Interviewer: The target is mannitol 2-dehydrogenase from Alphaproteobacteria: MIVQFAGCTDTDLAHYIEETVAFPSTMVDRIVPATTDEDRISISRTLKVLDQWPITTEPFSQWVIEDRFPTGRPAWEIAGATFVQDVAAFELMKLRLLNGSHSTLAYLGFLAGHRTVSQTMAAPGFKQLIKALMEIESAPTLPKLEGFDLSSYQAALIHRFENHALHHLTSQIAMDGSQKLPQRLLNTIQERLDGGGSIDRLALGVAAWMRYVTGKDEAGTPIDVRDPLSGQLLDQTQGKFAPDEIMDALLSFRQIFTARLAANELFREKLRLALGSLYAVGSAETVRRYAEIAM

The starting minibinder is: GKVNVELVMEFEEDEGFPFAKVHPEYDIENEDEEIKRLKERARKLSIRIRGLVMMGDPKYDEEIERAIEELEETVVKVYRRAKS

This is the structural model for those sequences.
């Protein structure tokens, strides 16, 4: 099966397809032994291309199937389902480090007038902010995984965010925030709050989304808010000009915010400070100030 | 007992970043210590492959392919050992 992309860089896509997989319709069973009716081995590689952002977050459903164990319990069952934990850890790393940073960069970068992630990363304070977001706030919520260097992954993400050849559009990453925020930012915030950790930068990312979905940029130009809830988000924020009123209206969306999180006083305080700053001085200056927070 | 072994590897891209799912799965009733060691080696290789893919750097492509081949060989060894 051949997949055609519009707007992708030729080099990265061609390299990925040529080196990593057989296509699903021609799946290669490199090792199909002559077997009895009862014994089987199957080995498959599949290229799965996600060319429609932001329609897909990686579900955990396949990872939870591991609760079906073969007979004769293996040793790893005693220490908990290590295989299931490994799989869930990689999903969380991607969601909280990659996707969480991308969403934060997209909303703050778009509001600051940047078209791409790499342009955003090059602007004052953004790289420092994202490094601190990952290291101080997001990474501490992730499980330790023997054999995987999380610090190297964070550094690799920063390097790719700075790569202008990748052409990651802030407006494209900004799509469907109402569907993405729980997995990318809000679950992390809840875990930080439960553990007594800071959420300043995570809350700034959420506040940037709140300003974005009001539908006007910093110059007053309409934003094309592409989101399944965009009509409802606009209806609830239209005519509100005080940041507190906008915050309260958006926190009422139970499709996005759990009642527990929306009622949390520290979360509301950090959102109020962040959203207030975004309206008072804009994204670029807010990011510079948040980049100076110690730690 | 019957011996079923499956290795499924899916390579994906999310927002321009590569991501792999690597799932060795076994239905083996009587595992000796060698099978347990081979399964643990397969688990570590699976972690290595996923980690290298997530780095998103073409300089790792040959190491990824070698690790995939080693994983496939290890899974075959589990199967052959379980049958003997």
């Amino acid at each position: 099966m051949i997949v055609q992309f519009a707007g992708c860089t030729d080099t990265d896509l061609a390299h990925y397809i040529e080196e990593t997989v057989a296509f699903p319709s021609t799946m290669v069973d490199r090792i199909v032994p002559a077997t009895t009716d009862e014994d089987r081995i199957s080995i498959s590689r599949t290229l799965k291309v996600l060319d429609q952002w932001p329609i897909t977050t990686e579900p955990f459903s396949q990872w939870v199937i591991e609760d079906r164990f073969p007979t004769g319990r293996p040793a790893w069952e005693i220490a908990g389902a290590t295989f299931v934990q490994d799989v869930a850890a990689f999903e969380l790393m991607k969601l909280r480090l990659l996707n969480g940073s991308h969403s934060t960069l997209a909303y703050l970068g778009f509001l600051a007038g940047h078209r791409t992630v790499s342009q955003t990363m090059a602007a004052p304070g953004f790289k420092q902010l994202i490094k601190a977001l990952m290291e101080i706030e997001s990474a501490p919520t992730l499980p330790k995984l023997e054999g995987f260097d999380l610090s190297s992954y964070q550094a690799a993400l920063i390097h790719r965010f700075e790569n202008h050849a990748l052409h990651h559009l802030t407006s494209q990453i900004a799509m469907d925030g109402s569907q993405k925020l729980p997995q990318r930012l809000l679950n992390t915030i809840q875990e930080r709050l439960d553990g007594g950790g800071s959420i300043d930068r995570l809350a700034l990312g959420v506040a940037a989304w709140m300003r974005y979905v009001t539908g006007k940029d910093e110059a007053g130009t309409p934003i094309d808010v592409r989101d399944p809830l965009s009509g409802q988000l606009l209806d609830q924020t239209q005519g509100k000009f005080a940041p507190d009123e906008i915050m309260d209206a958006l926190l009422s969306f139970r499709q996005i915010f759990t009642a527990r999180l929306a009622a949390n006083e520290l979360f509301r305080e950090k959102l109020r400070l962040a959203l207030g700053s975004l309206y008072a001085v804009g994204s670029a200056e807010t990011v510079r100030r948040y980049a100076e927070i110690a730690m | 007992g019957k011996v079923n072994v499956e290795l499924v590897m899916e390579f994906e891209e999310d927002e321009g970043f590569p991501f792999a799912k690597v799932h060795p799965e076994y239905d083996i009733e009587n595992e000796d210590e060698e099978i347990k060691r081979l399964k643990e080696r397969a688990r570590k290789l699976s972690i290595r492959i996923r980690g290298l893919v997530m780095m998103g750097d073409p300089k790792y492509d040959e190491e990824i392919e070698r690790a995939i081949e080693e994983l496939e060989e290890t899974v075959v060894k589990v199967y052959r050992r379980a049958k003997s």

All structures and binding outcomes here are computed predictions, not measurements.

Is binding gained or reduced with binder edits methionine 9 to isoleucine and histidine 23 to proline?

Designer: Met9 pairs backbones with target Ser44 and Thr46 and touches Arg45; binder His23 meets target Phe83. Predicted binding is greatly reduced, and no reliable pose emerges. Proline may disrupt the binder's second strand, though the edits aren't separated. The start remains the parent sequence.

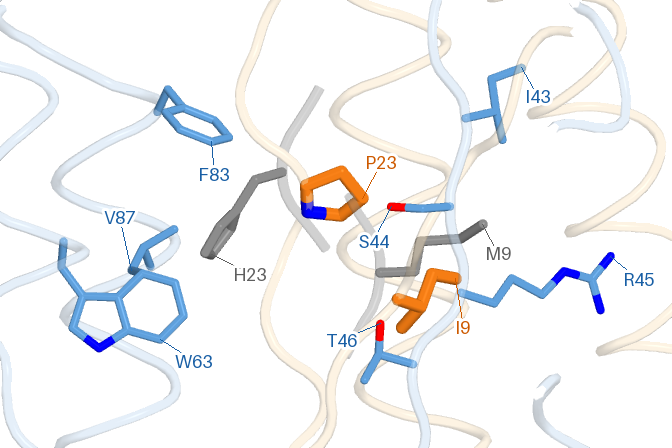
Methionine 9 to isoleucine and histidine 23 to proline are overlaid on the earlier pose, old side chains gray, new orange, and target residues including Arg45 and Phe83 blue. Dashes in these pictures mark polar contacts in a single prediction; the discussion ignores those that don't recur across predictions.

Interviewer: Does proline 24 to isoleucine, with tyrosine 26 to valine, reduce binding?

Designer: Neither old residue contacts the target steadily. No, predicted binding increases, and both edits carry forward. Binder Ile24 and Arg43 now rest against target Phe83. Removing proline may also regularize the strand.

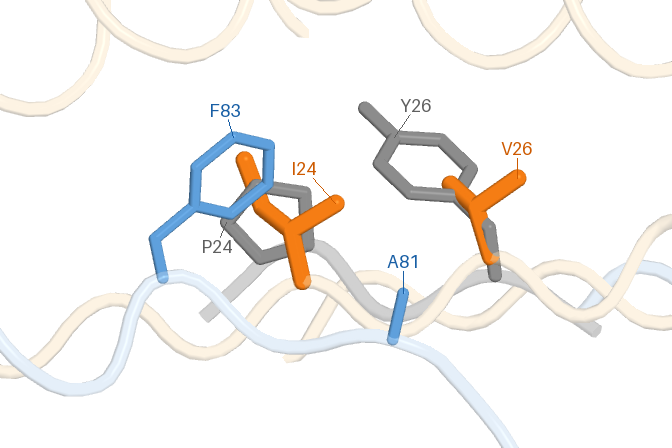
Proline 24 to isoleucine and tyrosine 26 to valine appear near target Ala81 and Phe83, with the old binder overlaid on the new pose.

Interviewer: If we introduce glutamate 10 to alanine, isoleucine 24 to tryptophan and tyrosine 79 to asparagine, should we expect improvement?

Designer: Glu10 salt-bridges target Lys48, Ile24 touches target Phe83, and Tyr79, in the second helix, covers target Asp39 through Ile41. No, expect a decline. The bridge disappears, Trp24 only grazes its partner, and Asn79 keeps just target Ile41. Any of these losses could contribute.

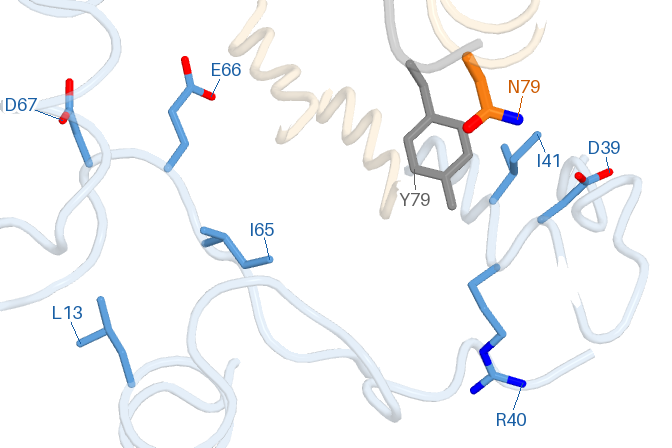
Tyrosine 79 to asparagine is shown with target Asp39, Arg40 and Ile41.

Interviewer: How would isoleucine 24 to threonine and methionine 55 to glutamate change the interaction?

Designer: Ile24 meets target Phe83, and Met55, in the first helix, meets target Ser152 and Ala156. The edits are predicted to weaken it. Thr24 keeps its contact, while Glu55 hydrogen-bonds to target Ser152. Both patches may prefer nonpolar partners.

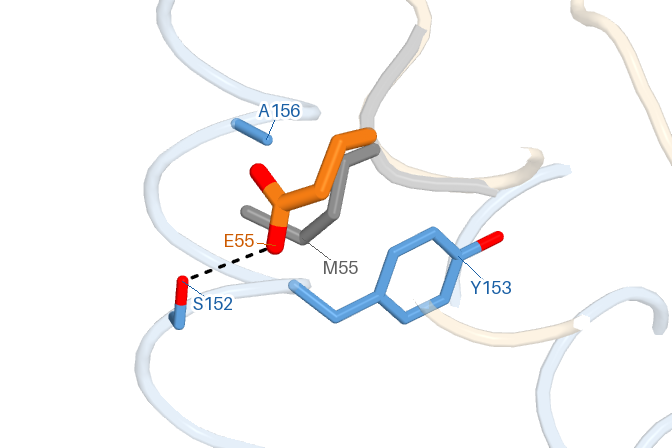
Methionine 55 to glutamate appears beside target Ser152, Tyr153 and Ala156.

Interviewer: Is the variant with glutamate 6 to glutamine and lysine 21 to asparagine an improvement or a regression?

Designer: These strand residues only brush target Ser42 and Glu91, respectively. It's a predicted improvement and becomes the parent sequence. The replacements touch just as lightly, so contacts don't explain the gain.

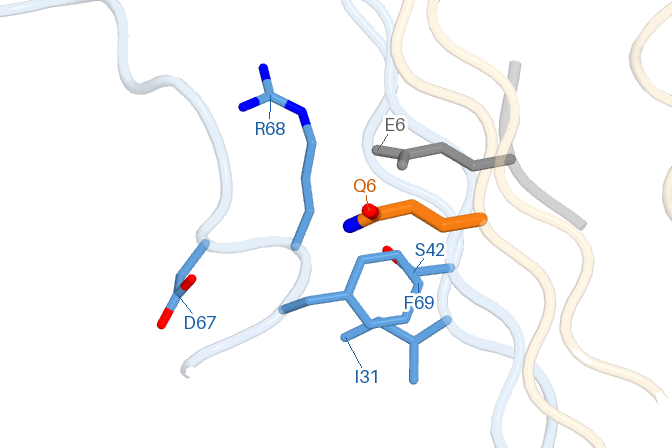
Glutamate 6 to glutamine is shown near target Ser42 and Asp67.

Interviewer: Is binding gained or reduced with methionine 9 to isoleucine and glutamate 25 to phenylalanine?

Designer: Met9 lies against target Arg45, while Glu25 has no steady partner. Predicted binding is essentially unchanged, so the parent sequence stays. Ile9 keeps the backbone pairing but loses that side-chain contact, and Phe25 reaches target Gly80. A loss and a gain may cancel.

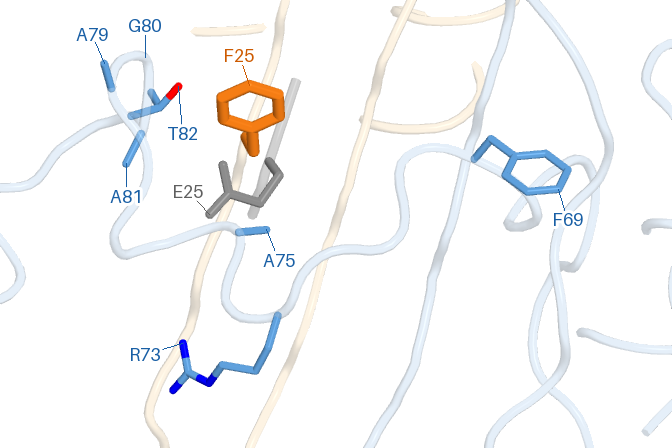
Glutamate 25 to phenylalanine appears near target Ala79 and Gly80.

Interviewer: Does glutamate 12 to lysine, with glycine 51 to asparagine, reduce binding?

Designer: Glu12 rests on target Lys48; Gly51, in the first helix, skims target Phe90 and Phe148. Yes, predicted binding falls sharply. Lys12 has no steady contact, and Asn51 presses against target Phe148. Repulsion between lysines, or a polar group crowding aromatic rings, could be responsible.

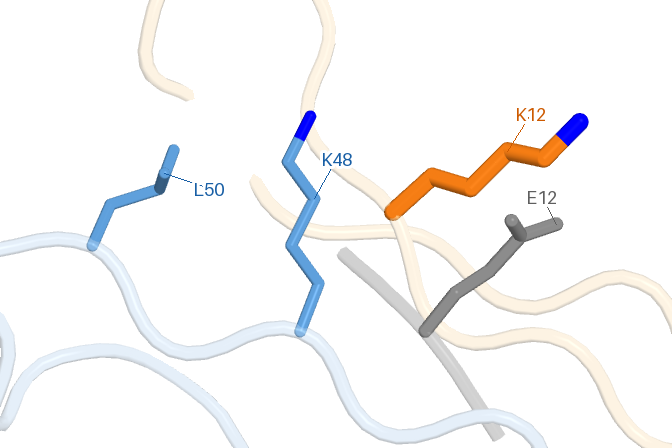
Glutamate 12 to lysine is shown with target Lys48 and Leu50.

Interviewer: With methionine 9 to leucine and arginine 43 to tyrosine, should we expect improvement?

Designer: Met9 touches target Arg45; binder Arg43 contacts target Thr82 and Phe83 and salt-bridges Asp86. No, expect a decline. Leu9 preserves its contacts, but Tyr43 replaces the bridge with a hydrogen bond. Losing that charge pair is a plausible cause.

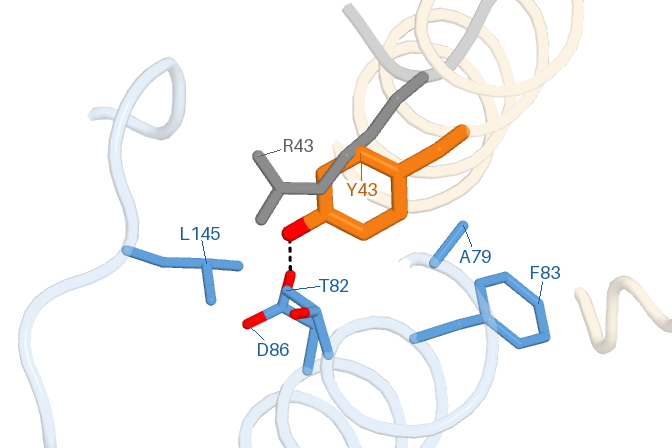
Arginine 43 to tyrosine appears beside target Thr82, Phe83 and Asp86.

Interviewer: How would methionine 9 to isoleucine, glutamate 15 to aspartate and aspartate 27 to glutamate change the interaction?

Designer: Met9 meets target Arg45, and Asp27 grazes target Pro74 and Trp76. Glu15, in a binder loop, hydrogen-bonds to target Asn99 and His102 and salt-bridges Arg184. The interaction is expected to weaken. Asp15 keeps those partners, but Ile9 loses its side-chain contact, Glu27 has no steady partner, and binder Asp14 loses its bond to target Asn99. The shorter acid may pull the loop out of position.

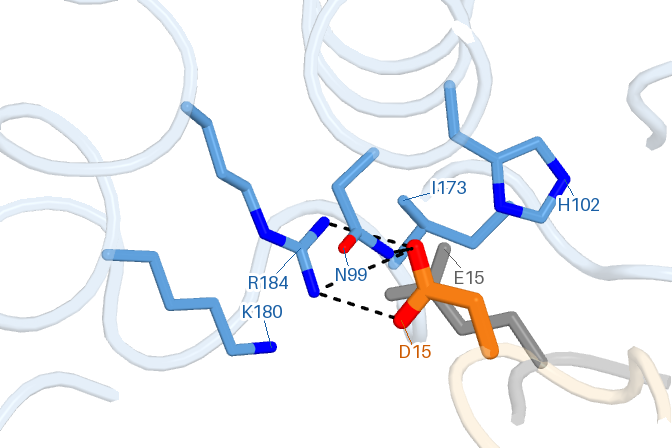
Glutamate 15 to aspartate is shown with target Asn99, His102 and Arg184.

Interviewer: Is valine 8 to threonine with glutamate 15 to aspartate an improvement or a regression?

Designer: Val8 brushes target Ser44, and Glu15 holds the same three partners. It's a predicted regression. Both replacements retain those contacts, but the pose moves and packing against target Ile41 and Phe148 thins. Aspartate's shorter reach is again a suspect, though never tested alone.

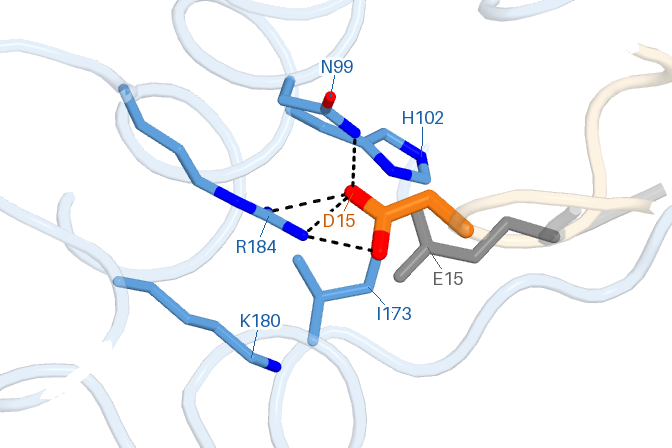
Glutamate 15 to aspartate appears among target Asn99, His102, Lys180 and Arg184.

Interviewer: Is binding gained or reduced with valine 8 to threonine, valine 26 to tyrosine and arginine 50 to methionine?

Designer: The valines lightly touch target Ser44 and Phe83, respectively; Arg50, in the first helix, lies on target Val87 and Phe90. Predicted binding is gained, and all three edits carry forward. Thr8 stays peripheral, Tyr26 settles against target Phe83, and Met50 adds target Asp86 to the old contacts. Methionine probably suits this largely hydrophobic patch, but the credit can't be divided.

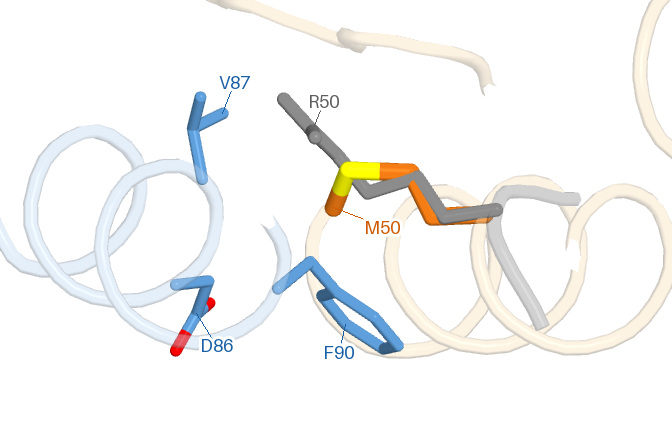
Arginine 50 to methionine is shown with target Asp86, Val87 and Phe90.

Interviewer: Does methionine 50 to arginine, with glycine 56 to tryptophan, reduce binding?

Designer: Met50 covers that patch, and loop residue Gly56 hydrogen-bonds through its backbone to target Arg160. Yes, predicted binding drops greatly. Arg50 loses target Asp86. Trp56 keeps the bond and adds target Gln52, Pro54 and Leu166, yet binder Gly16 loses its own bond to target Arg160. The bulky ring may displace the binder, outweighing the added contacts.

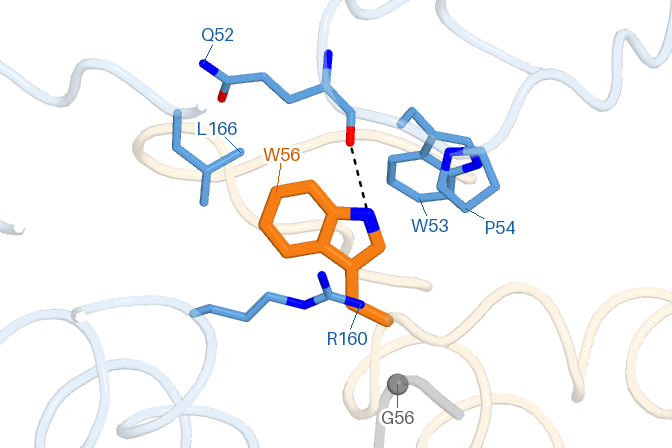
Glycine 56 to tryptophan appears with target Gln52, Pro54, Arg160 and Leu166.

Interviewer: If we introduce asparagine 21 to lysine and glutamate 25 to phenylalanine, should the binder improve?

Designer: Asn21 now touches target Val87, while Glu25 lacks a steady partner. Yes, improvement is expected, and both edits are kept. Lys21 salt-bridges target Glu91 despite nearby target Lys48, and Phe25 lies against target Trp76. Either could help, but context seems to matter: an earlier variant improves while dropping Lys21, and another containing Phe25 only breaks even.

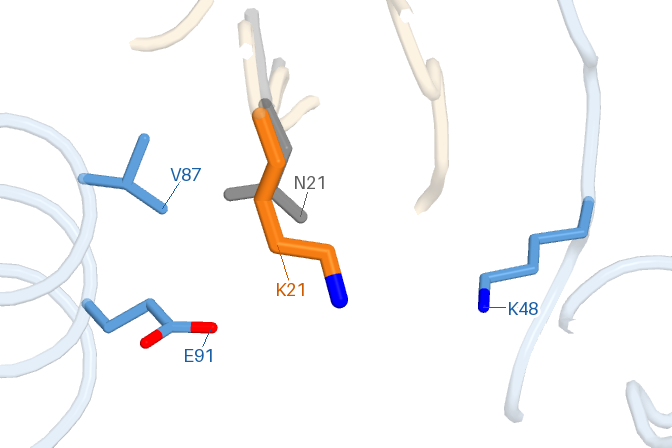
Asparagine 21 to lysine is shown with target Lys48, Val87 and Glu91.

Interviewer: How would glutamate 12 to aspartate and glutamate 65 to histidine change the interaction?

Designer: Glu12 contacts target Lys48; Glu65, in the second helix, salt-bridges target Arg45. The predicted interaction weakens greatly. Asp12 switches to target Lys94 and Asn99, and His65 has no steady partner. Binder Val3 loses its backbone bonds while Val5 gains one to target Ser44, suggesting that the first strand slips out of register.

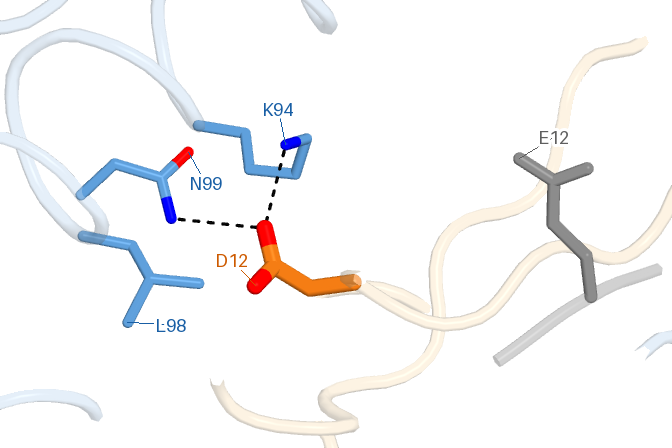
Glutamate 12 to aspartate appears near target Lys94 and Asn99, with the old binder overlaid on the new pose.

Interviewer: Which design is best overall?

Designer: The variant that adds Lys21 and Phe25 together: GKVNVQLTMEFEEDEGFPFAKVHIFYDIENEDEEIKRLKERARKLSIRIMGLVMMGDPKYDEEIERAIEELEETVVKVYRRAKS

It differs from the start at Gln6, Thr8, Ile24, Phe25 and Met50, and is predicted to bind far better, with a confidently modelled interface.

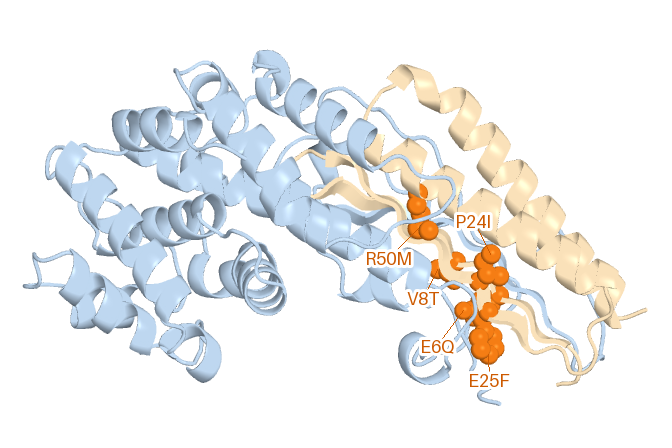
The final complex shows the target pale blue, the binder pale orange, and side chains differing from the start as orange spheres.

Interviewer: What does this target want from a binder?

Designer: The predictions favor a first strand, Val3 through Phe11, pairing backbones with target Arg40 through Lys48. Binder acids meet the target's positive charges: Glu10 and Glu12 at target Lys48, Asp14 at target Lys94, Glu15 at target Lys180 and Arg184, and Glu65 and Glu72 at target Arg45. Conversely, binder Lys21 and Arg43 pair with target Glu91 and Asp86.

They also favor aromatic and nonpolar packing. Binder Phe17 sits among target Leu98, Leu157 and Phe161, while binder Phe19, Ile47, Met50 and Met54 surround target Phe90. Phe25 covers target Trp76, Met55 target Ala156, and Tyr79 target Ile41.

Because the edits come in groups, individual warnings are inferences. Still, the predictions favor avoiding proline in the binder's second strand, shorter acids at 12 and 15, reversed or lost charges at 12, 43 and 65, polar replacements for Met55 and Tyr79, and added bulk at Gly51 and Gly56.